Reviewing a two-helix minibinder against an OmpR/PhoB-type domain, step by step

Target, an OmpR/PhoB-type domain-containing protein from Gammaproteobacteria: MEFDQKSLVVKRDEQELILSPIGYKLLKILMERSPGVVSRQDVEREIWGDMLPDSDTLRSHMYNLRKVIDKPFDKSYLQTLPGIGYRLCDPDAAH
Starting binder, a 90-residue minibinder: MEEEEDDDEEEREFIERRARFARRLFYLKPFFAQFLRRAAAESDPEKRAILVRNFLGDLYELLRFMRRQDRKFRQRRLRRRRRRRRRRRQ

Computed backbone of the complex, before any changes:
């Protein structure tokens, strides 16, 4: 999966994926720290700062991100680690 | 006297919260501006419509969040005023 952060073009398997502004920001955060785990609190602070969203806001954005980048494909890069956070990782190349 | 000082401090806290939120919006502003440039450069009208829709969706969510925060602050301020009136009478 390729993300050109200057042009905001995301491709997976030669198919362009179209996100929302917050969707691109989420993907950027996850790719910059891949394959590491990012806590929910860190993601929320990076996007919304001190103005905390309700508990459904980040979950909703993660659902939409997964629906675009992973659901149409054979393997899932976006992992939810309950109680810990999120990470973007190729499950076949994770070492 | 004490009532006026508490109201001034509460208002100062509200202004500071809004300023921090505005700074976060300003932090996100280059990203939203970059997104709008991506949408403007898109020649496929169907993709451009999706990009515009997604922009408005995120923007509307942010505005609703701001309105909710303002409402919560005003309700806390009213509750603090009621408590001060009760203390003053005692």
């Amino acid at each position: 999966m390729e993300f050109d952060q200057k042009s905001l073009v995301v491709k997976r398997d030669e198919q362009e994926l179209i996100l929302s502004p917050i969707g691109y920001k989420l993907l950027k955060i996850l790719m910059e720290r891949s394959p590491g785990v990012v806590s929910r609190q860190d993601v929320e602070r990076e996007i919304w700062g001190d103005m905390l969203p309700d508990s459904d806001t980040l979950r909703s954005h993660m659902y939409n991100l997964r629906k675009v980048i992973d659901k149409p494909f054979d393997k899932s890069y976006l992992q939810t680690l309950p109680g810990i956070g999120y990470r973007l990782c190729d499950p076949d190349a994770a070492h | 006297m004490e009532e006026e000082e508490d109201d001034d401090e509460e208002e100062r806290e509200f202004i500071e919260r809004r300023a921090r939120f505005a700074r976060r919006l300003f932090y996100l502003k280059p990203f939203f501006a970059q997104f709008l440039r991506r949408a403007a450069a898109e020649s496929d009208p169907e993709k451009r419509a999706i990009l515009v829709r997604n922009f408005l969706g995120d923007l509307y969510e942010l505005l609703r969040f701001m309105r909710r925060q303002d409402r919560k602050f005003r309700q806390r301020r009213l509750r603090r005023r009621r408590r001060r009136r009760r203390r003053r009478r005692q």

The site is a greasy surface ringed by charge. On the target, it takes in the loop from Ile18 to Ser20, the start of a helix from Pro21 to Lys25, and the loop from Gly49 to Asp54, with Glu16 at one edge and His61 at another. The binder lays two helices across it. On helix 1, Phe21 packs on target Met51, Phe32 and Phe35 cover Pro21, and Arg38 pairs with Glu16. On helix 2, Ile50 and Leu51 cover Ile18, Asp58 hydrogen-bonds at Ser20 and Ile22, and Arg68 pairs with Asp54. Every structure and every binding change described here is computed with a structure-prediction model, not measured in the lab.

Step 1 makes Y27W/F31E/N54T in the starting binder, which serves as the first reference. Tyr27 hydrogen-bonds to target Lys25, and Phe31, also on helix 1, packs on target Tyr24 and Lys25. Asn54 on helix 2 packs on target Leu19 and Ser20 and hydrogen-bonds to the backbone of Leu19. The short version for Y27W/F31E/N54T: likely no change in predicted binding, so the reference stays. Trp27 loses the target, Glu31 forms a salt bridge with Lys25, and Thr54 keeps its packing but not its hydrogen bond. The new charge pair may offset the lost hydrogen bonds.

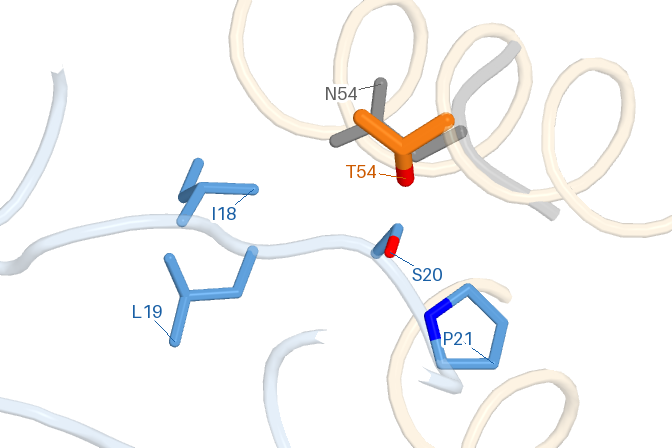
N54T, with the old side chain in gray, the new one in orange and target residues Ile18, Leu19, Ser20 and Pro21 in blue. Only one of the repeated predictions is pictured each time, with dashes for its possible hydrogen bonds; the text counts only contacts that most of the models share.

Step 2 makes L28K/Q34H/D58L/E61D. Leu28 on helix 1 only grazes target Lys25 and Ile47. Gln34, further along, packs on Leu8 and hydrogen-bonds to the backbone of Gln5 and Lys6. On helix 2, Asp58 hydrogen-bonds to Ser20 and the backbone of Ile22 while touching Pro21, and Glu61 hydrogen-bonds to His61. Relative to the reference, L28K/Q34H/D58L/E61D is predicted to bind worse, and it is set aside. Lys28 and Asp61 have no steady contact, His34 keeps one backbone hydrogen bond, and Leu58 still packs on Pro21 and Ile22. Leucine cannot replace the hydrogen bonds of Asp58, which may be part of the cost.

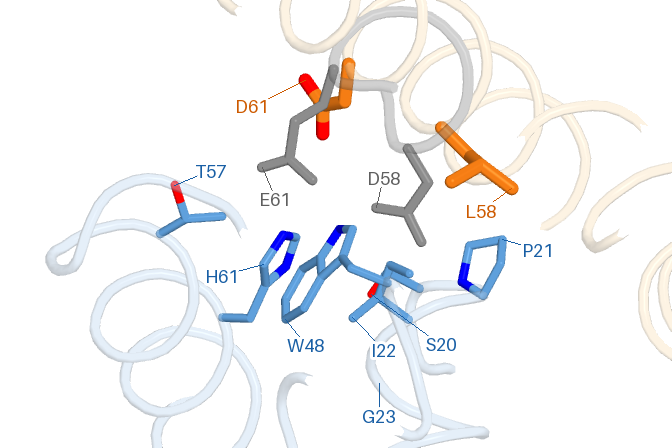
D58L and E61D beside target residues Ser20, Pro21, Ile22, Gly23, Trp48, Thr57 and His61.

Step 3 makes R24E/R38L/D58E/E61D. In the reference, Arg24 on helix 1 packs on target Gly49, and Arg38 near the end of that helix packs on Leu8 and pairs with Glu16. Asp58 and Glu61 hold the contacts just described. The binder bearing R24E/R38L/D58E/E61D is predicted to underperform the reference, which is kept. The whole pose shifts. Glu24 pairs with Lys25, Glu58 hydrogen-bonds to Ser20, His61 and Asn64, and Asp61 hydrogen-bonds to His61, with its own backbone bonding to Trp48. Leu38 touches nothing steadily. An uncharged leucine cannot pair with Glu16, a likely part of the loss.

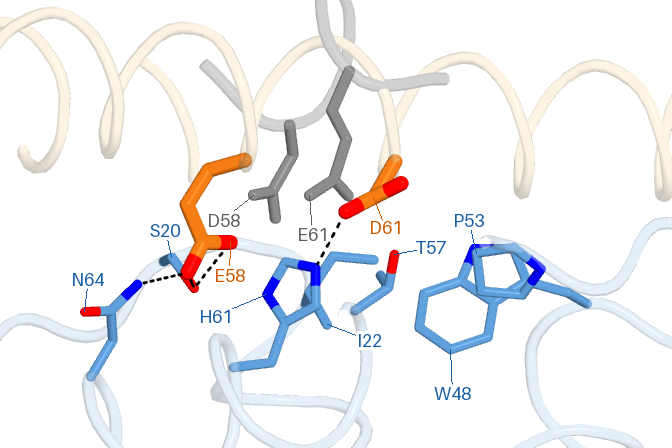
D58E and E61D beside target residues Ser20, Ile22, Trp48, Pro53, Thr57, His61 and Asn64.

Step 4 makes L51F/D58G/E61D/F65Y, all on helix 2. Leu51 packs on target Ile18, Asp58 and Glu61 make their hydrogen bonds, and Phe65 packs on Met51, Leu52 and Pro53. The short version for L51F/D58G/E61D/F65Y: likely much worse predicted binding, and the reference stands. The model settles on no trustworthy complex, so new contacts cannot be read. Glycine has no side chain to replace that of Asp58 and tends to loosen a helix, which may contribute.

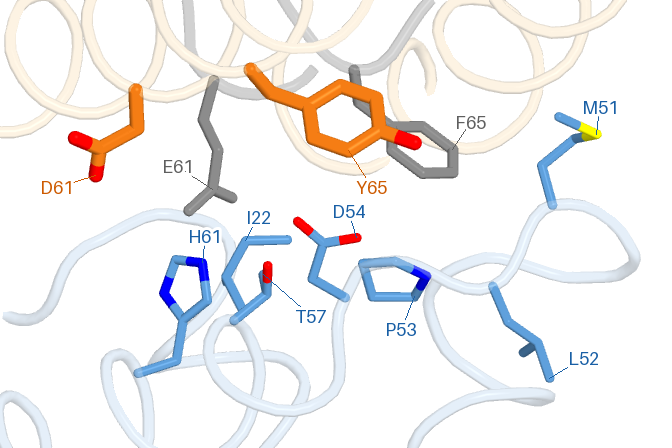
F65Y and E61D beside target residues Ile22, Met51, Leu52, Pro53, Asp54, Thr57 and His61.

Step 5 makes R24K/P30A/R38V/R87G. Arg24 packs on target Gly49, and Arg38 packs on Leu8 and pairs with Glu16. Pro30 on helix 1 and Arg87 far along helix 2 have no steady contact. Relative to the reference, R24K/P30A/R38V/R87G is predicted to bind far worse, so none of it is carried forward. Again the predicted complex is too uncertain to read. Valine at 38 removes the charge that faces Glu16, a plausible contributor.

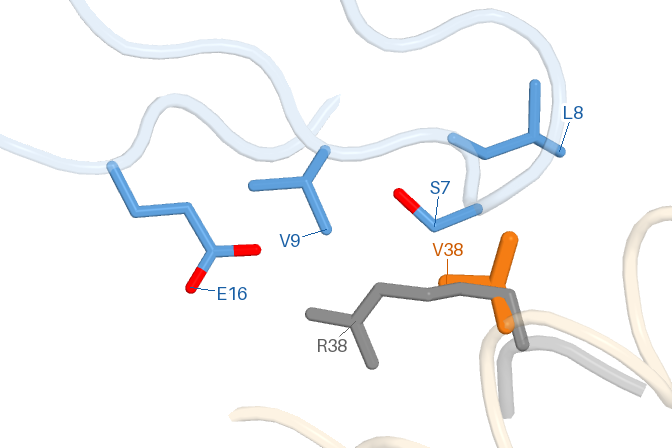
R38V, the variant laid onto the earlier design's pose, beside target residues Ser7, Leu8, Val9 and Glu16.

Step 6 makes F21H/Q34H/D58A/E61K. Phe21 packs on target Met51, Gln34 hydrogen-bonds to the backbone of Gln5 and Lys6, and Asp58 and Glu61 bond around Ser20, Ile22 and His61. The binder bearing F21H/Q34H/D58A/E61K is predicted to fall far short of the reference, which remains in place. No dependable pose emerges. Alanine cannot make the hydrogen bonds of Asp58, and histidine is less greasy than phenylalanine, so both may hurt.

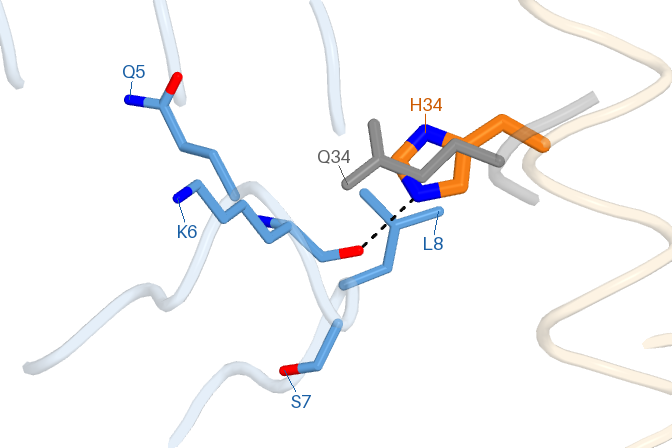
Q34H beside target residues Gln5, Lys6, Ser7 and Leu8.

Step 7 makes K47E/L51N/N54Y/F65W on helix 2. Lys47 pairs with target Glu16 and packs on Ile18, which Leu51 also covers. Asn54 sits on Leu19 and Ser20, and Phe65 on Met51, Leu52 and Pro53. The short version for K47E/L51N/N54Y/F65W: likely far worse predicted binding, with the reference unchanged. Glu47 and Asn51 merely graze Ile18. Tyr54 packs on Ile18, Leu19 and Ser20, while Trp65 keeps Met51 and hydrogen-bonds to the backbone of Leu52. Glutamate at 47 puts like charge near Glu16, a likely penalty.

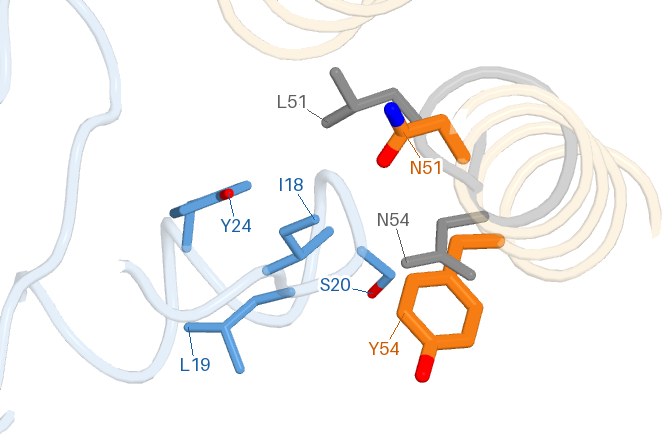
N54Y and L51N beside target residues Ile18, Leu19, Ser20 and Tyr24.

Step 8 makes Y27F/F31Y/F35W/K47R. Tyr27 hydrogen-bonds to target Lys25, Phe31 packs on Tyr24 and Lys25, Phe35 packs on Leu8, Ser20, Pro21 and Tyr24, and Lys47 pairs with Glu16. Relative to the reference, Y27F/F31Y/F35W/K47R is predicted to bind worse, and it is dropped. Phe27 packs on Lys25, Tyr31 adds a hydrogen bond to target Lys28, and Arg47 keeps its salt bridge. Trp35 gains Leu19 but loses Tyr24. Tryptophan's bulk may fit poorly there, though the contacts do not settle it.

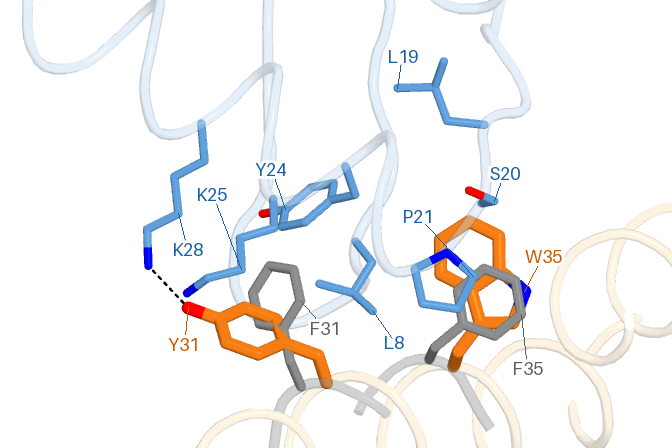
F35W and F31Y beside target residues Leu8, Leu19, Ser20, Pro21, Tyr24, Lys25 and Lys28.

Step 9 makes F31L/K47R/L51M/F65L. Phe31 packs on target Tyr24 and Lys25, Lys47 pairs with Glu16 and touches Ile18, Leu51 covers Ile18, and Phe65 packs on Met51, Leu52 and Pro53. The binder bearing F31L/K47R/L51M/F65L is predicted to outperform the reference, and all four mutations are carried forward. Leu31 packs on Pro21 and Lys25, Arg47 and Met51 of the binder repeat the old contacts, and Leu65 keeps only Pro53. The contacts alone do not explain the gain, and no single mutation can claim it.

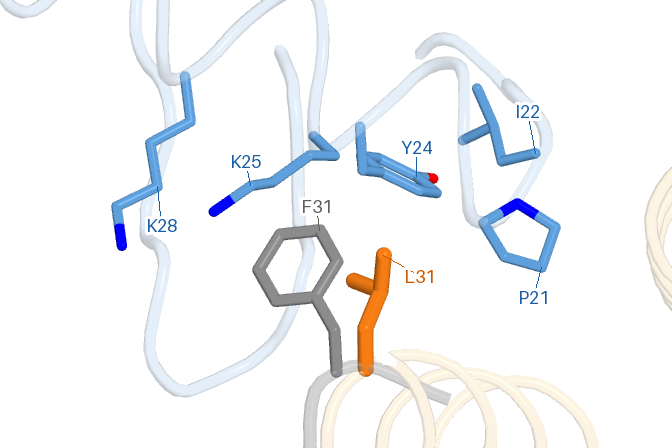
F31L beside target residues Pro21, Ile22, Tyr24, Lys25 and Lys28.

Step 10 makes R24L/L28P/Q34I/I50F. In the new reference, Arg24 hydrogen-bonds to the backbone of target Glu46 and Ile47 and packs on Ile47, Trp48, Gly49 and Met51. Leu28 grazes Ile47, Gln34 bonds to the backbone of Gln5 and Lys6, and Ile50 packs on Ile18. The short version for R24L/L28P/Q34I/I50F: likely much worse predicted binding, so the step 9 binder remains the reference. Leu24 only grazes the target, Pro28 misses it, Ile34 keeps just Leu8, and Phe50 still covers Ile18. Proline in mid-helix usually disrupts the helix, which may add to the lost hydrogen bonds.

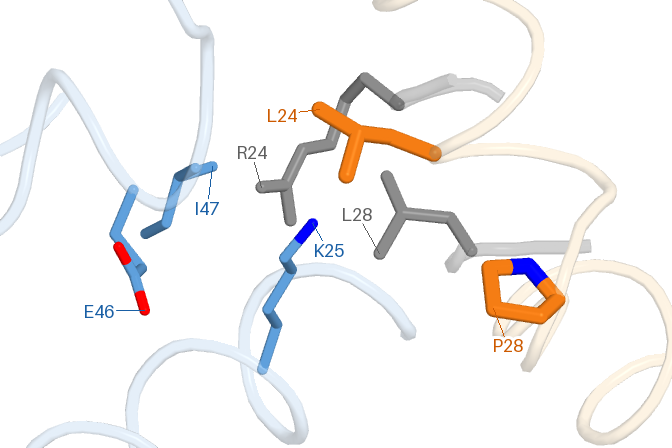
R24L and L28P, the old binder laid onto the new pose, beside target residues Lys25, Glu46 and Ile47.

Step 11 makes F21M/L28F/D58L. Phe21 packs on target Met51, Leu28 grazes Ile47, and Asp58 hydrogen-bonds to Ser20 and the backbone of Ile22. Relative to the reference, F21M/L28F/D58L is predicted to bind far worse, and nothing is kept. Met21 loses the target, Phe28 reaches Trp48, and Leu58 retains packing on Pro21 and Ile22 without hydrogen bonds. Losing those polar contacts again looks costly.

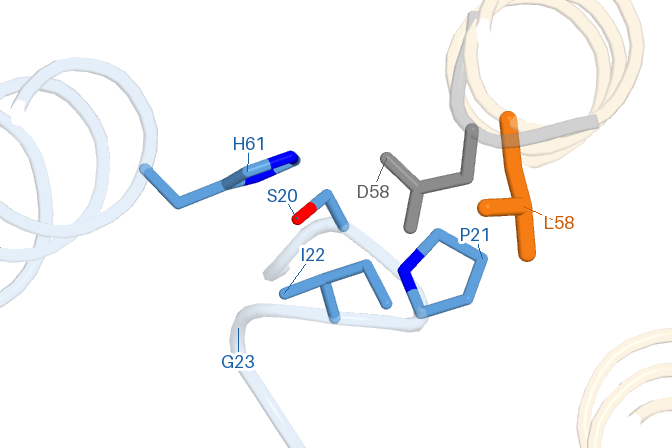
D58L beside target residues Ser20, Pro21, Ile22, Gly23 and His61.

Step 12 makes R24N/L28A/D58G. Arg24 holds the backbone of target Glu46 and Ile47, Leu28 grazes Ile47, and Asp58 bonds to Ser20 and Ile22. The binder bearing R24N/L28A/D58G is predicted to do far worse than the reference, which stays. None of the three new residues has a steady target contact. All are smaller than what they replace, so lost reach is a likely reason.

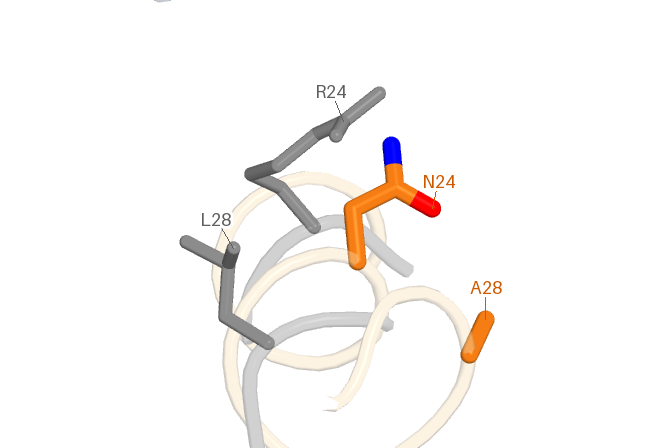
R24N and L28A, the old binder laid onto the new pose, with no target residue close enough to be drawn.

Step 13 makes Y27E/F35V/Q69L. Tyr27 hydrogen-bonds to target Lys25, Phe35 packs on Leu8, Ser20, Pro21 and Tyr24, and Gln69 on helix 2 grazes Asp50, Met51 and Leu52. The short version for Y27E/F35V/Q69L: likely better predicted binding, and this binder becomes the reference. Glu27 and Leu69 make no steady contact, and Val35 keeps only Pro21 and Tyr24. Elsewhere, binder Leu25 now packs on target Met51, and Leu28 on Lys25. A smaller side chain at 35 may let the helix settle better, but the contacts do not prove it.

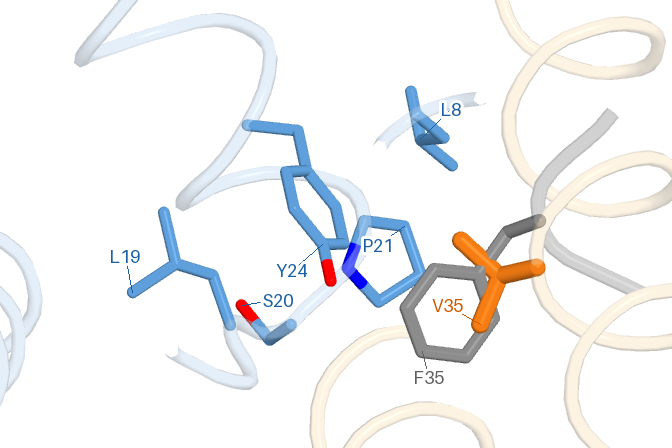
F35V beside target residues Leu8, Leu19, Ser20, Pro21 and Tyr24.

Step 14 makes R24K/M51R/L65R. Arg24 bonds to the backbone of target Glu46 and Ile47 and packs on Ile47, Trp48 and Met51. The binder's own Met51 packs on Ile18, and Leu65 on Pro53. Relative to the reference, R24K/M51R/L65R is predicted to bind about the same, so the reference is unchanged. Lys24 keeps the bond to Glu46, Arg51 adds a salt bridge with Glu16, and Arg65 pairs with Asp54 and hydrogen-bonds to Thr57. These charge pairs may make up for the packing lost by Leu25, Phe32 and Leu62 of the binder.

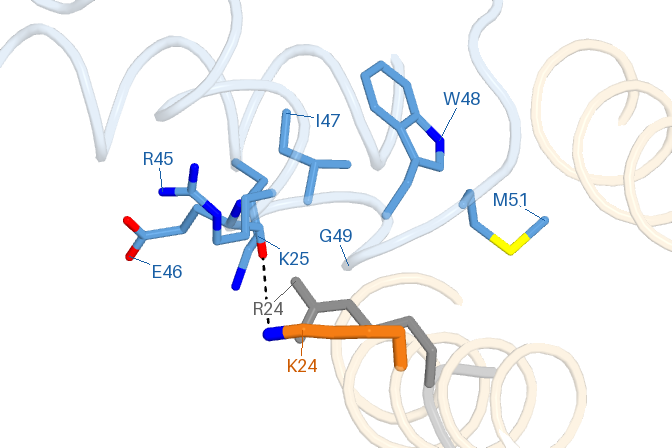
R24K beside target residues Lys25, Arg45, Glu46, Ile47, Trp48, Gly49 and Met51.

Step 15 makes F21L/R47E/D58T/L65K. Phe21 packs on target Met51, Arg47 pairs with Glu16 and touches Ile18, Asp58 bonds to Ser20 and Ile22, and Leu65 packs on Pro53. The binder bearing F21L/R47E/D58T/L65K is predicted to fall far below the reference, and it is discarded. Leu21 still reaches Met51, Glu47 keeps only Ile18, Thr58 packs without hydrogen bonds, and Lys65 moves to Met51. As in step 7, glutamate at 47 faces Glu16 with like charge, a probable contributor.

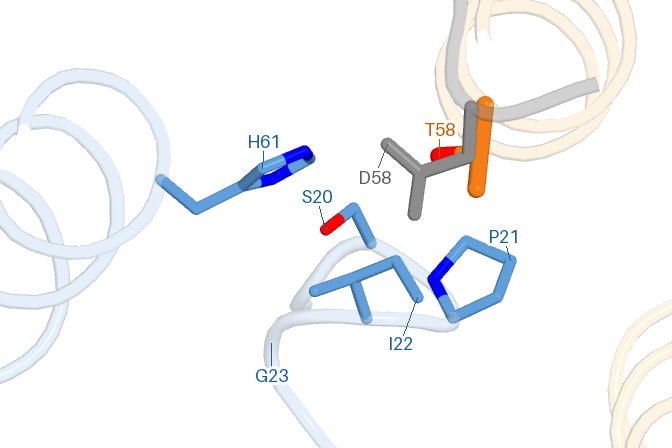
D58T beside target residues Ser20, Pro21, Ile22, Gly23 and His61.

Step 16 makes F21E/I50V/E61W. Phe21 packs on target Met51, Ile50 covers Ile18, and Glu61 hydrogen-bonds to His61. The short version for F21E/I50V/E61W: likely worse predicted binding, with the reference kept. Glu21 packs on Asp50 and Met51 and hydrogen-bonds to the backbone of Met51, Val50 still covers Ile18, and Trp61 trades His61 for Trp48 and Thr57. Glutamate brings negative charge close to Asp50, which may explain part of the drop.

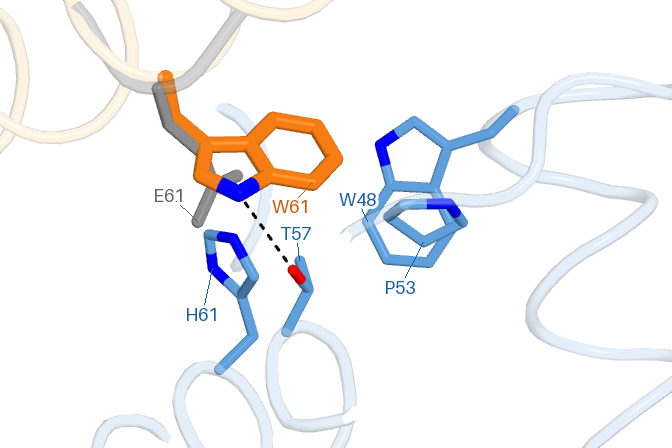
E61W beside target residues Trp48, Pro53, Thr57 and His61.

Step 17 makes R24K/M51R/V52I. Arg24 and binder Met51 start from the contacts given in step 14, and Val52 on helix 2 has no steady contact. Relative to the reference, R24K/M51R/V52I is predicted to bind about the same, and the reference holds. Lys24 keeps the bond to the Glu46 backbone and packs on Ile47 and Trp48, Arg51 again pairs with Glu16, and Ile52 stays off the target. The salt bridge may balance the hydrogen bond lost at Ile47.

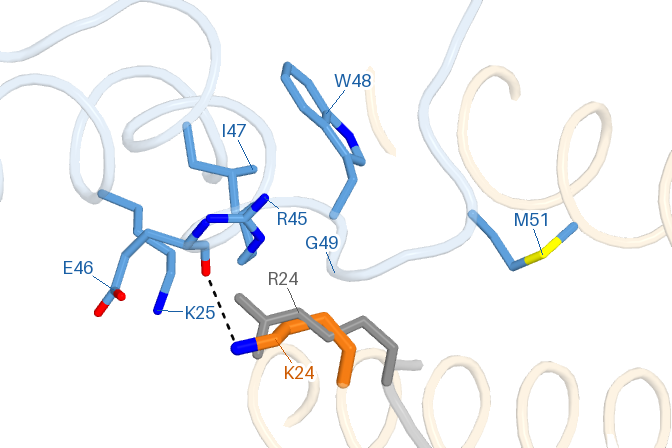
R24K beside target residues Lys25, Arg45, Glu46, Ile47, Trp48, Gly49 and Met51.

Step 18 makes L25M/Q34E/L62E/R64H. Leu25 and Leu62, one on each helix, pack on target Met51. Gln34 packs on Leu8 and hydrogen-bonds to the backbone of Lys6, and Arg64 on helix 2 pairs with Asp54. The binder bearing L25M/Q34E/L62E/R64H is predicted to underperform the reference, so no mutation is adopted. Met25 and His64 lose steady contact, Glu34 keeps only Leu8, and Glu62 hydrogen-bonds to Trp48. Fewer greasy contacts at Met51 and the lost charge pair at Asp54 are likely reasons.

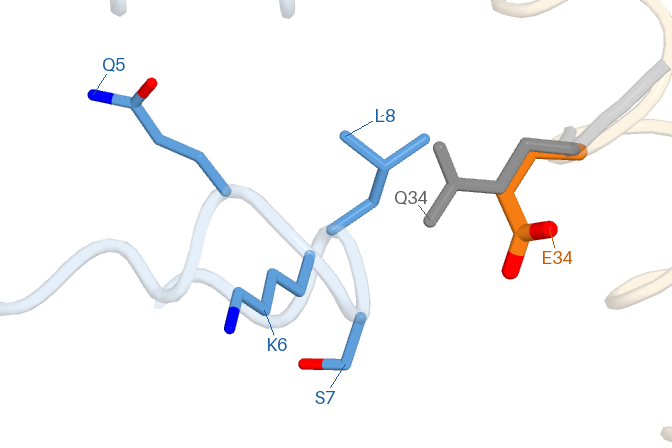
Q34E beside target residues Gln5, Lys6, Ser7 and Leu8.

The best binder overall is therefore the one from step 13, which carries F31L/K47R/L51M/F65L and Y27E/F35V/Q69L. It is predicted to bind far better than the starting design, with a confidently modelled interface.

Final binder: MEEEEDDDEEEREFIERRARFARRLFELKPLFAQVLRRAAAESDPERRAIMVRNFLGDLYELLRLMRRLDRKFRQRRLRRRRRRRRRRRQ

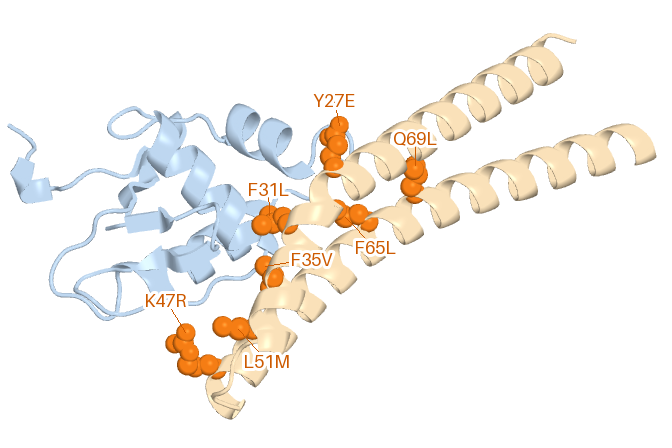
The whole final complex, with the target in pale blue, the binder in pale orange and the side chains that differ from the start as orange spheres.

What this target wants, as far as the predictions go, is a greasy core with well-placed polar and charged contacts around it. Because mutations always came in groups, each lesson below is a tendency, not a proven single effect.

On helix 1, the predictions favor phenylalanine at 21 against target Met51; histidine, methionine, leucine and glutamate there all appear in binders predicted to be weaker. Position 24 favors arginine or lysine, which can reach the backbone near Glu46, though lysine also appears in one failed group. Leucine is favored at 28, glutamine at 34 for its backbone hydrogen bond, and arginine at 38 opposite Glu16. Leucine at 31 and valine at 35 belong to the improved groups, while tyrosine at 31 and tryptophan at 35 appear together in a weaker one.

On helix 2, a positive residue at 47 suits Glu16, and glutamate is best avoided. Isoleucine at 50 and methionine at 51 cover Ile18; arginine at 51 looks tolerable, but phenylalanine and asparagine fare poorly in their groups. Asp58 deserves the most protection: leucine, glutamate, glycine, alanine and threonine all coincide with predicted losses. Glu61 is also best kept, as aspartate, lysine and tryptophan never accompany a gain. Leucine is favored at 65, with arginine a possible alternative, and arginines at 64 and 68 suit Asp54. Above all, the predictions advise against trading the hydrogen bonds at Ser20 and Ile22 for packing alone, and against placing negative charge beside Glu16.